Designing a minibinder against a deazaflavin-dependent oxidoreductase

The target was a nitroreductase family deazaflavin-dependent oxidoreductase from a Caldilineaceae bacterium, and the binder was a helical protein of 72 residues.

Target sequence: MAQRNLSLAIANPMMKFILQSPLHRIASSQIMLITVTGRKSGKQYTTPVNFVEIDDFEDEGLLSVVSHQHRTWWRNLRGGAPVTIVLRGQRRQAYAEVFEEQAEVAERLYDHLLDVPQFAEPLGVGLDADGEPIRADADTAAVGKVMVEVWRE

Starting design: EEEEEGEEEEEEQMLELLLYVTVSIIYHLRKKFPDSDEVDEAYREFNASLKDPEKFLKVAAKIIAMALRLLR

Backbone model:
Amino acid sequence: MAQRNLSLAIANPMMKFILQSPLHRIASSQIMLITVTGRKSGKQYTTPVNFVEIDDFEDEGLLSVVSHQHRTWWRNLRGGAPVTIVLRGQRRQAYAEVFEEQAEVAERLYDHLLDVPQFAEPLGVGLDADGEPIRADADTAAVGKVMVEVWRE
Amino acid sequence: EEEEEGEEEEEEQMLELLLYVTVSIIYHLRKKFPDSDEVDEAYREFNASLKDPEKFLKVAAKIIAMALRLLR
């Protein structure tokens, strides 16, 4: 309780400091807002998420998000759902779906990390001699995670 | 069976987002200053800190300060 709560109390001011500094461009390139509709209440919930654009189309590509099974926001996307995103300052309508099966998560996590190999080690995935994610590590890292895919409309 | 819809984890999300932002900052520093011993050391410290939130926050603060100095 105490150690975790203290760490989070420090992280919030640090993020606010980054966003108010010249480093804000790096932060805003990694974070988008996603608004989901609660499937029980109909209420809208907005949360910041990290994302990776998967290189199919520069303007219309897939946005890939890694999340964790214990989080709740993505559960509203089971079966697919419309969402609103704020991406680099632009509000857009989009469609999102979630993948929870280990094999599906592992496949998508591997593809995610191909585009951002710098995030591999923080997620527990090593890189091989060619700089590509190691598949066995992606299989292991997929445990406890979900993948959310967002398509801009 | 019934799940809460999205309010509970704001603080955990912020720590995770800070992680991703810090990765992006140190990655940018390494690309811009590939021969910097200072940046290389910060990268090693960062990777060693990933399993200890208190160490991570200290190293992240160092990386932020370094970036503000070096990217001016």

All structures and outcomes here were computed, so every change in binding is a prediction that has not been measured.

The starting design lay against the target mainly through its first helix. There, binder Leu17 rested on target Ile31, Pro48 and Val49, while binder Leu18 and Val21 met a greasy patch around target Met15. Binder Tyr20 and Val23 touched target Phe119, and binder Glu16 paired with target His68 and Arg71. In the acidic N-terminal loop, binder Glu5 hydrogen-bonded to the target loop from Arg39 to Ser41. The binder's third helix covered target Phe17, Ile18 and Leu23.

Each variant carried one or more swaps in the binder and was compared with the incumbent, the best design up to that point.

1. Computed for E3Q, L18W, I25L and L50V together: weaker binding to the target. In the first helix, binder Trp18 kept the leucine's contacts with target Ala11, Met14 and Met15, adding Ile18 and a hydrogen bond to the Ala11 backbone. Binder Leu25 gained target Leu23, but the shorter Val50 only grazed Pro122, and Gln3 remained peripheral. Binder Leu17 also lost target Val49. The bulky indole may have displaced its neighbors, though no swap could be blamed individually.

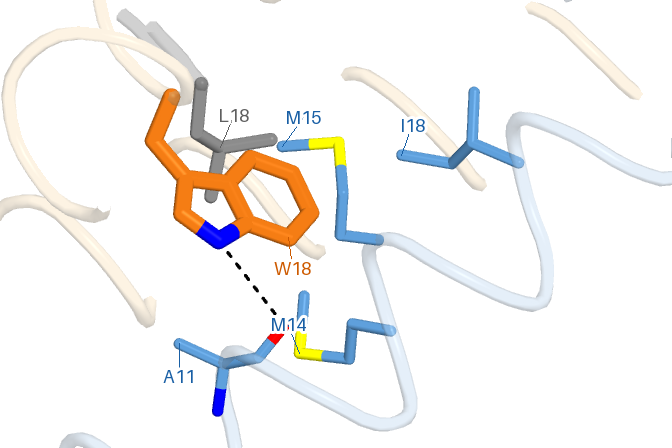
L18W beside target Ala11, Met14, Met15 and Ile18, with the old side chain in gray, the new one in orange and target residues in blue. Throughout, dashed lines are the polar contacts of just the one model drawn; only those that persist from model to model count as bonds in the text.

2. Adding Y20L to the binder was predicted to make binding weaker. The leucine kept the tyrosine's partners, target Asn50 and Phe119, and also reached Ile31, Pro48 and Val49. However, binder Leu17 lost Ile31, and hydrogen bonds from binder Gln13 to target Thr47 and from binder Glu16 to target His68 disappeared. In this background, the leucine's gains may have come at its neighbors' expense.

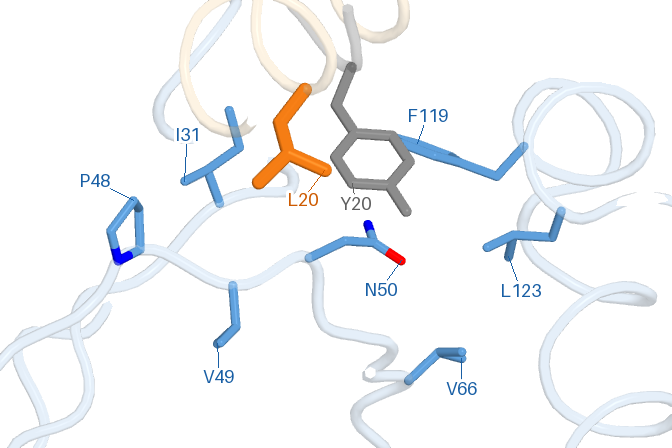
Y20L among target residues including Ile31, Pro48, Val49, Asn50 and Phe119.

3. Taken as a set, E5F, Q13L and I64S appeared to be binding-neutral in the model. Binder Phe5 gave up the glutamate's hydrogen bonds and lay against target Val36, Thr37, Gly38, Tyr45 and Asn76, while binder Glu3 took over bonding to Ser41. Binder Leu13 traded a hydrogen bond to target Thr47 for contact with Pro48, and Ser64, in the third helix, lost Phe17. Gains and losses may have canceled, and the incumbent stayed.

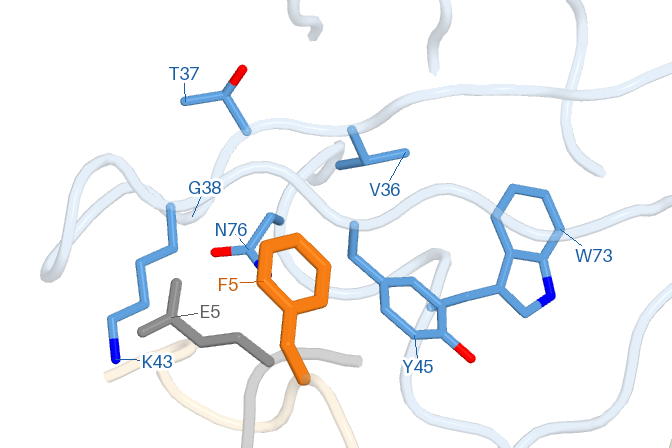
E5F with target residues including Val36, Gly38, Tyr45 and Asn76.

4. The predicted verdict on E5R, E16A and A60E was reduced binding. Binder Arg5 left the target loop around Ser41 and hydrogen-bonded to Thr47. Binder Ala16, with only a methyl side chain, lost both the hydrogen bond to target His68 and the salt bridge to Arg71. Binder Glu60 brought a charge against the nonpolar target Met14. Any of these could have been costly.

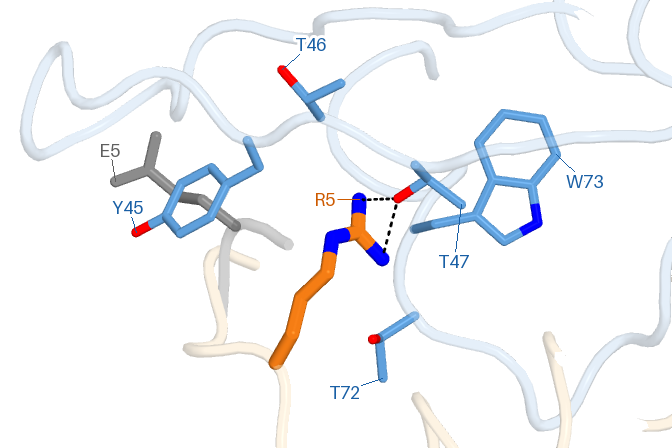
E5R near target Tyr45, Thr47, Thr72 and Trp73, with the old binder laid onto the new pose.

5. My guess from the model was that L57M left binding essentially unchanged. In the binder's third helix, the leucine had touched target Ser7, Ile10 and Ala11, whereas the methionine rested on Met14. One nonpolar contact surface apparently served as well as the other, and the swap was not kept.

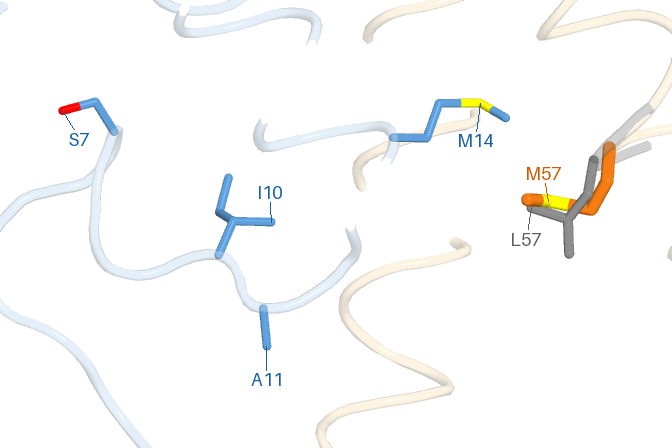
L57M beside target Ser7, Ile10, Ala11 and Met14.

6. Computed for N47R: tighter binding to the target. From the binder's second helix, the asparagine had hardly reached target Glu121. The longer, positively charged arginine formed a salt bridge with it, and binder Leu50 settled against the same glutamate. This charge pairing probably explained the gain, despite a lost hydrogen bond between binder Glu54 and target Gln3. The variant became the incumbent.

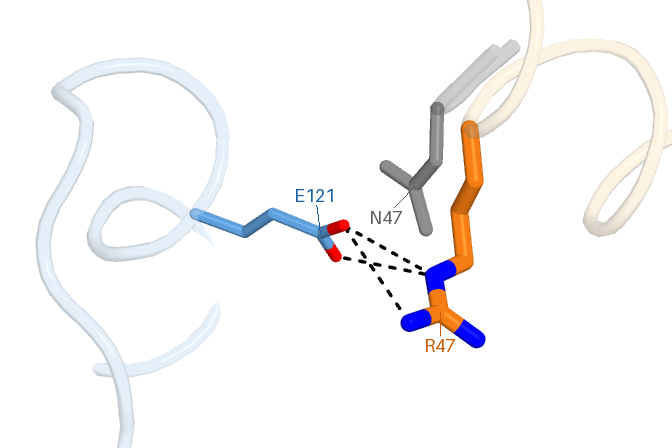
N47R beside target Glu121.

7. Adding E3L, E4D, V23I and P53E was expected to make binding weaker. Binder Leu3 stayed marginal, and Asp4 kept a backbone hydrogen bond to target Thr72. Binder Ile23 added target Pro122 to Gln118 and Phe119, while Glu53 gained a hydrogen bond to Ser7. Those contacts did not explain the decline. Losses elsewhere might have, since binder Glu16 parted from target His68, Leu17 from Asn50, and Leu50 from Glu121.

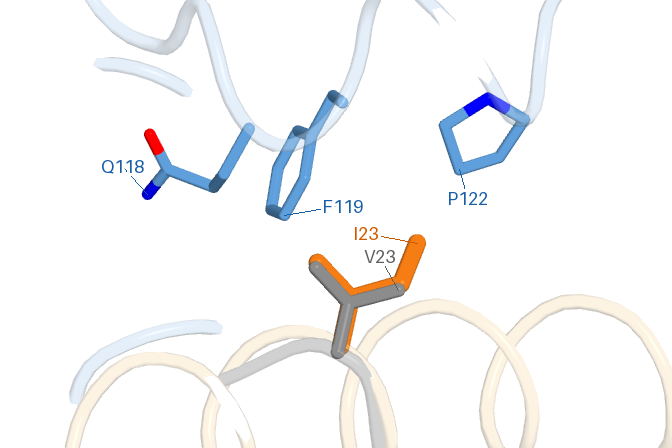
V23I beside target Gln118, Phe119 and Pro122.

8. Taken on its own, E7V appeared to be binding-neutral in the prediction. At the start of the binder's first helix, the glutamate had no stable partner, and the valine touched target Thr47. A small contact at the rim seemingly added little, so the incumbent stayed.

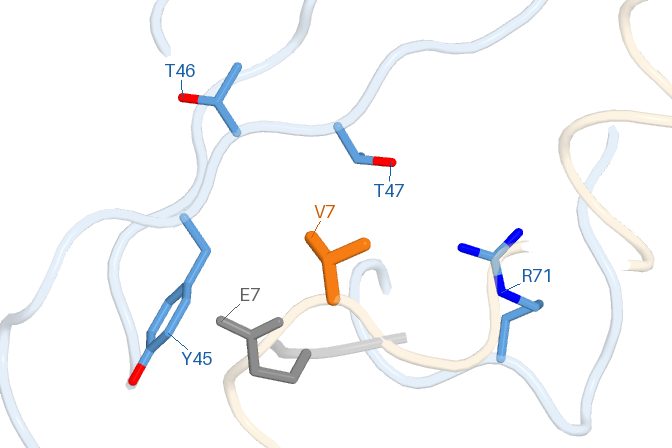
E7V near target Tyr45, Thr46, Thr47 and Arg71.

9. The modelled verdict on E4F was improved binding. In the binder's N-terminal loop, position 4 exchanged a backbone hydrogen bond to target Thr72 for packing against Tyr45. Binder Glu5 gained a salt bridge to target Arg71 and hydrogen bonds to the backbone of Thr72 and Trp73, although binder Gln13 lost Thr47 and Pro48. The ring probably gave this highly charged loop a useful nonpolar anchor. Phe4 joined Arg47 in the incumbent.

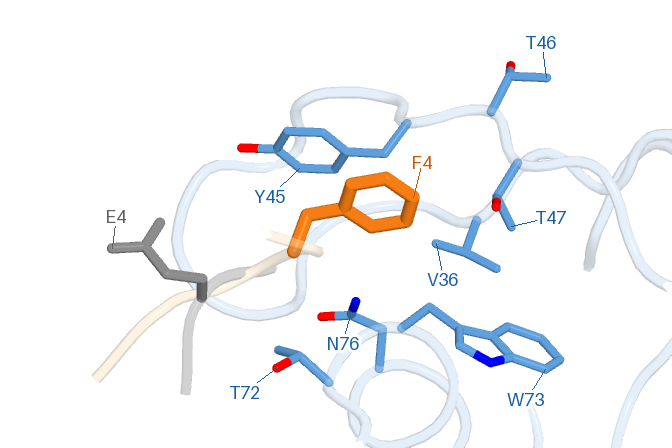
E4F near target Val36, Tyr45, Thr72 and Trp73, with the old binder laid onto the new pose.

10. My reading of the prediction was that T22I left binding about the same. Neither side chain at this first-helix position held a lasting contact with the target. Binder Gln13 switched from target Arg71 back to Thr47 and Pro48 with no evident benefit, and the swap was dropped.

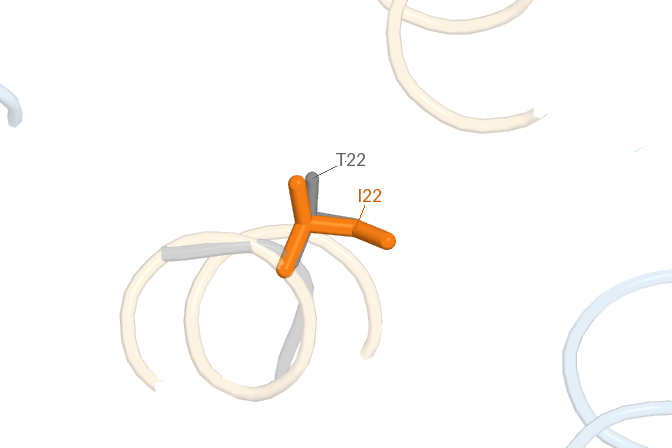
T22I, with no target residue close enough to be drawn.

11. Computed for L17V: much weaker binding to the target. The valine still touched target Ile31, Pro48 and Val49 and gained Met15, but lost Asn50. Farther away, binder Phe4 left target Tyr45, and binder Glu5 lost its salt bridge to Arg71. Valine is shorter than leucine, and its branching near the backbone suits helices less well. It may have filled this central site poorly and unsettled the whole pose. Leu17 stayed.

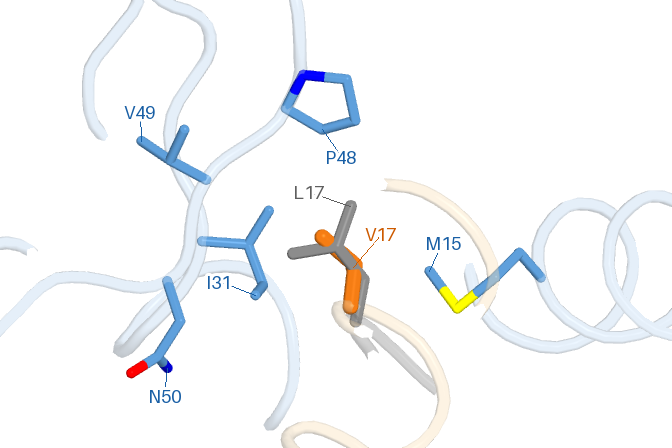
L17V among target Met15, Ile31, Pro48, Val49 and Asn50.

12. Adding E9D, L17A and V23A was predicted to make binding far weaker. Binder Ala17 only brushed target Met15, Ile31 and Asn50. Binder Asp9 left target Arg71 for a salt bridge with Arg4, and Ala23 exchanged Gln118 and Phe119 for Pro122. Binder Phe4 again lost target Tyr45. Given the result with valine, shrinking position 17 was the likeliest cause, though this variant did not isolate it.

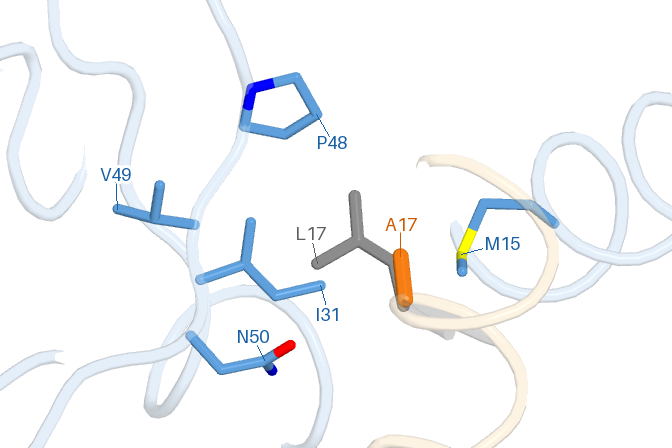
L17A among target Met15, Ile31, Pro48, Val49 and Asn50.

13. Taken together, Y20L, V23A and R44Q appeared to favor binding in the model. Binder Leu20 kept target Asn50 and Phe119 and this time extended to Pro122. Ala23 only skimmed Gln118 and Pro122, and position 44, in the second helix, stayed clear of the target. The N-terminal contacts also shifted, with binder Glu2 gaining a salt bridge to target Arg75 and Glu5 losing its own to Arg71. Since Y20L alone had fared worse, context evidently mattered. Perhaps the smaller Ala23, one helical turn away, made room for the leucine. All three swaps entered the incumbent.

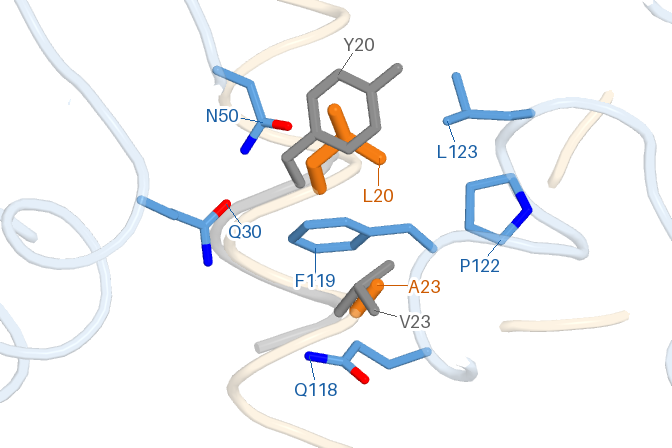
Y20L and V23A near target residues including Asn50, Gln118, Phe119 and Pro122.

14. The computed verdict on Y27F was essentially unchanged binding. Both rings, late in the binder's first helix, lay against target Pro117 and Gln118. The hydroxyl therefore seemed dispensable, and the incumbent kept its tyrosine.

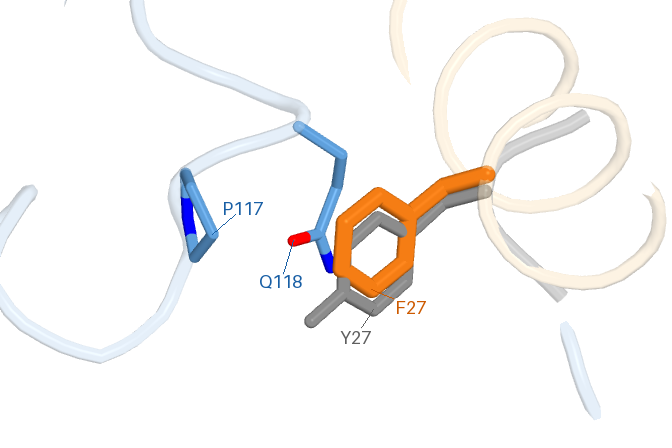
Y27F beside target Pro117 and Gln118.

15. My guess from the model was that E11Q, H28E, L50F and L57M together strengthened binding. Binder Gln11 let go of target Leu8, and Glu28 just grazed Ile26. Binder Phe50 put a broader side chain against target Glu121 and Pro122, while Met57 kept only Met14. Binder Phe4 gained target Gly38 and Lys43. L57M had been neutral alone, which hinted that the others mattered, but the contacts singled out none. All four were carried forward.

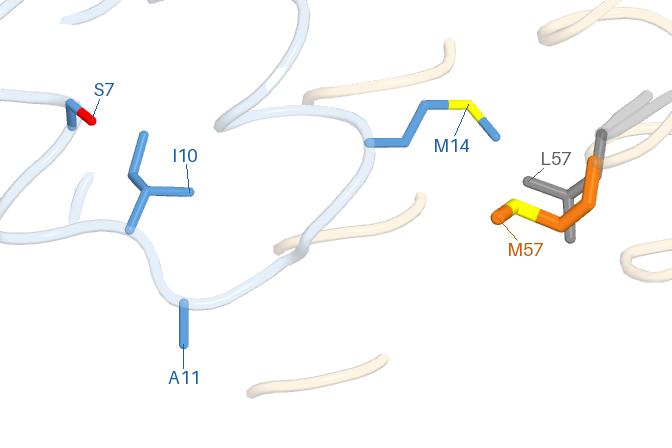
L57M with target Ser7, Ile10, Ala11 and Met14.

16. Computed for E12H, Y43R and R47H: weaker binding to the target. Binder His12 lost the glutamate's hydrogen bond to target His70 and touched Leu8 instead. In the second helix, Arg43 gave up a faint contact with target Glu121, and His47 replaced the salt bridge to that residue with a hydrogen bond and packing. Histidine is shorter than arginine and mostly uncharged at neutral pH, so a cost there would fit variant 6, although the other swaps may have contributed. The incumbent stayed.

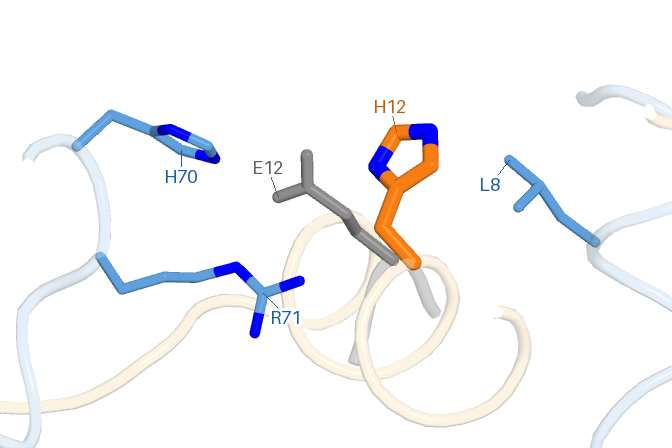
E12H near target Leu8, His70 and Arg71.

The best design overall was variant 15, which carried E4F, E11Q, Y20L, V23A, H28E, R44Q, N47R, L50F and L57M. It was predicted to bind far better than the starting design, with a confidently modelled interface.

Final design: EEEFEGEEEEQEQMLELLLLVTASIIYELRKKFPDSDEVDEAYQEFRASFKDPEKFMKVAAKIIAMALRLLR

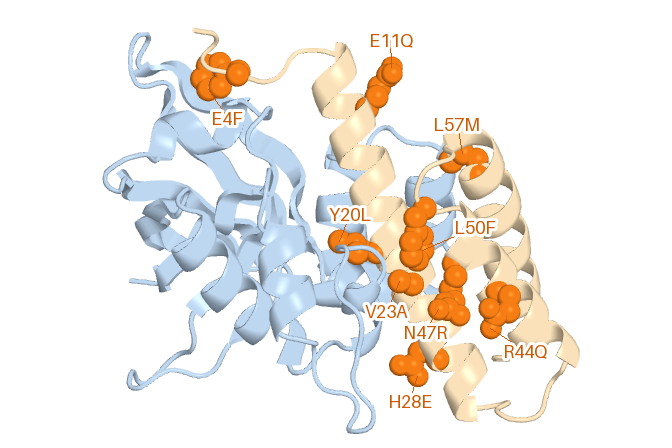
The whole final complex, with the target in pale blue, the binder in pale orange and side chains that differ from the start as orange spheres.

For this target, the predictions favored a nonpolar first-helix face centered on binder Leu17, filling the site formed by target Ile31, Pro48, Val49 and Asn50. Around it, binder Met14, Leu18 and Val21 covered target Met15, while Ile64 and Leu68 covered target Phe17. Two single swaps supported anchors on either side: an aromatic ring at binder position 4 against target Tyr45, and a long positive side chain at position 47 facing target Glu121.

Binder Glu12 and Glu16 supplied acidic partners for target His70 and His68, and variants replacing them fared worse, though always alongside other swaps. Leucine at binder position 20 was favored only in company with Ala23 and Gln44, and Phe50 likewise arrived in a group. Positions 7, 22, 27 and 57 tolerated the alternatives tried. Above all, the predictions argued against shrinking Leu17, and against accepting a swap for its new contacts when it loosened those of its neighbors.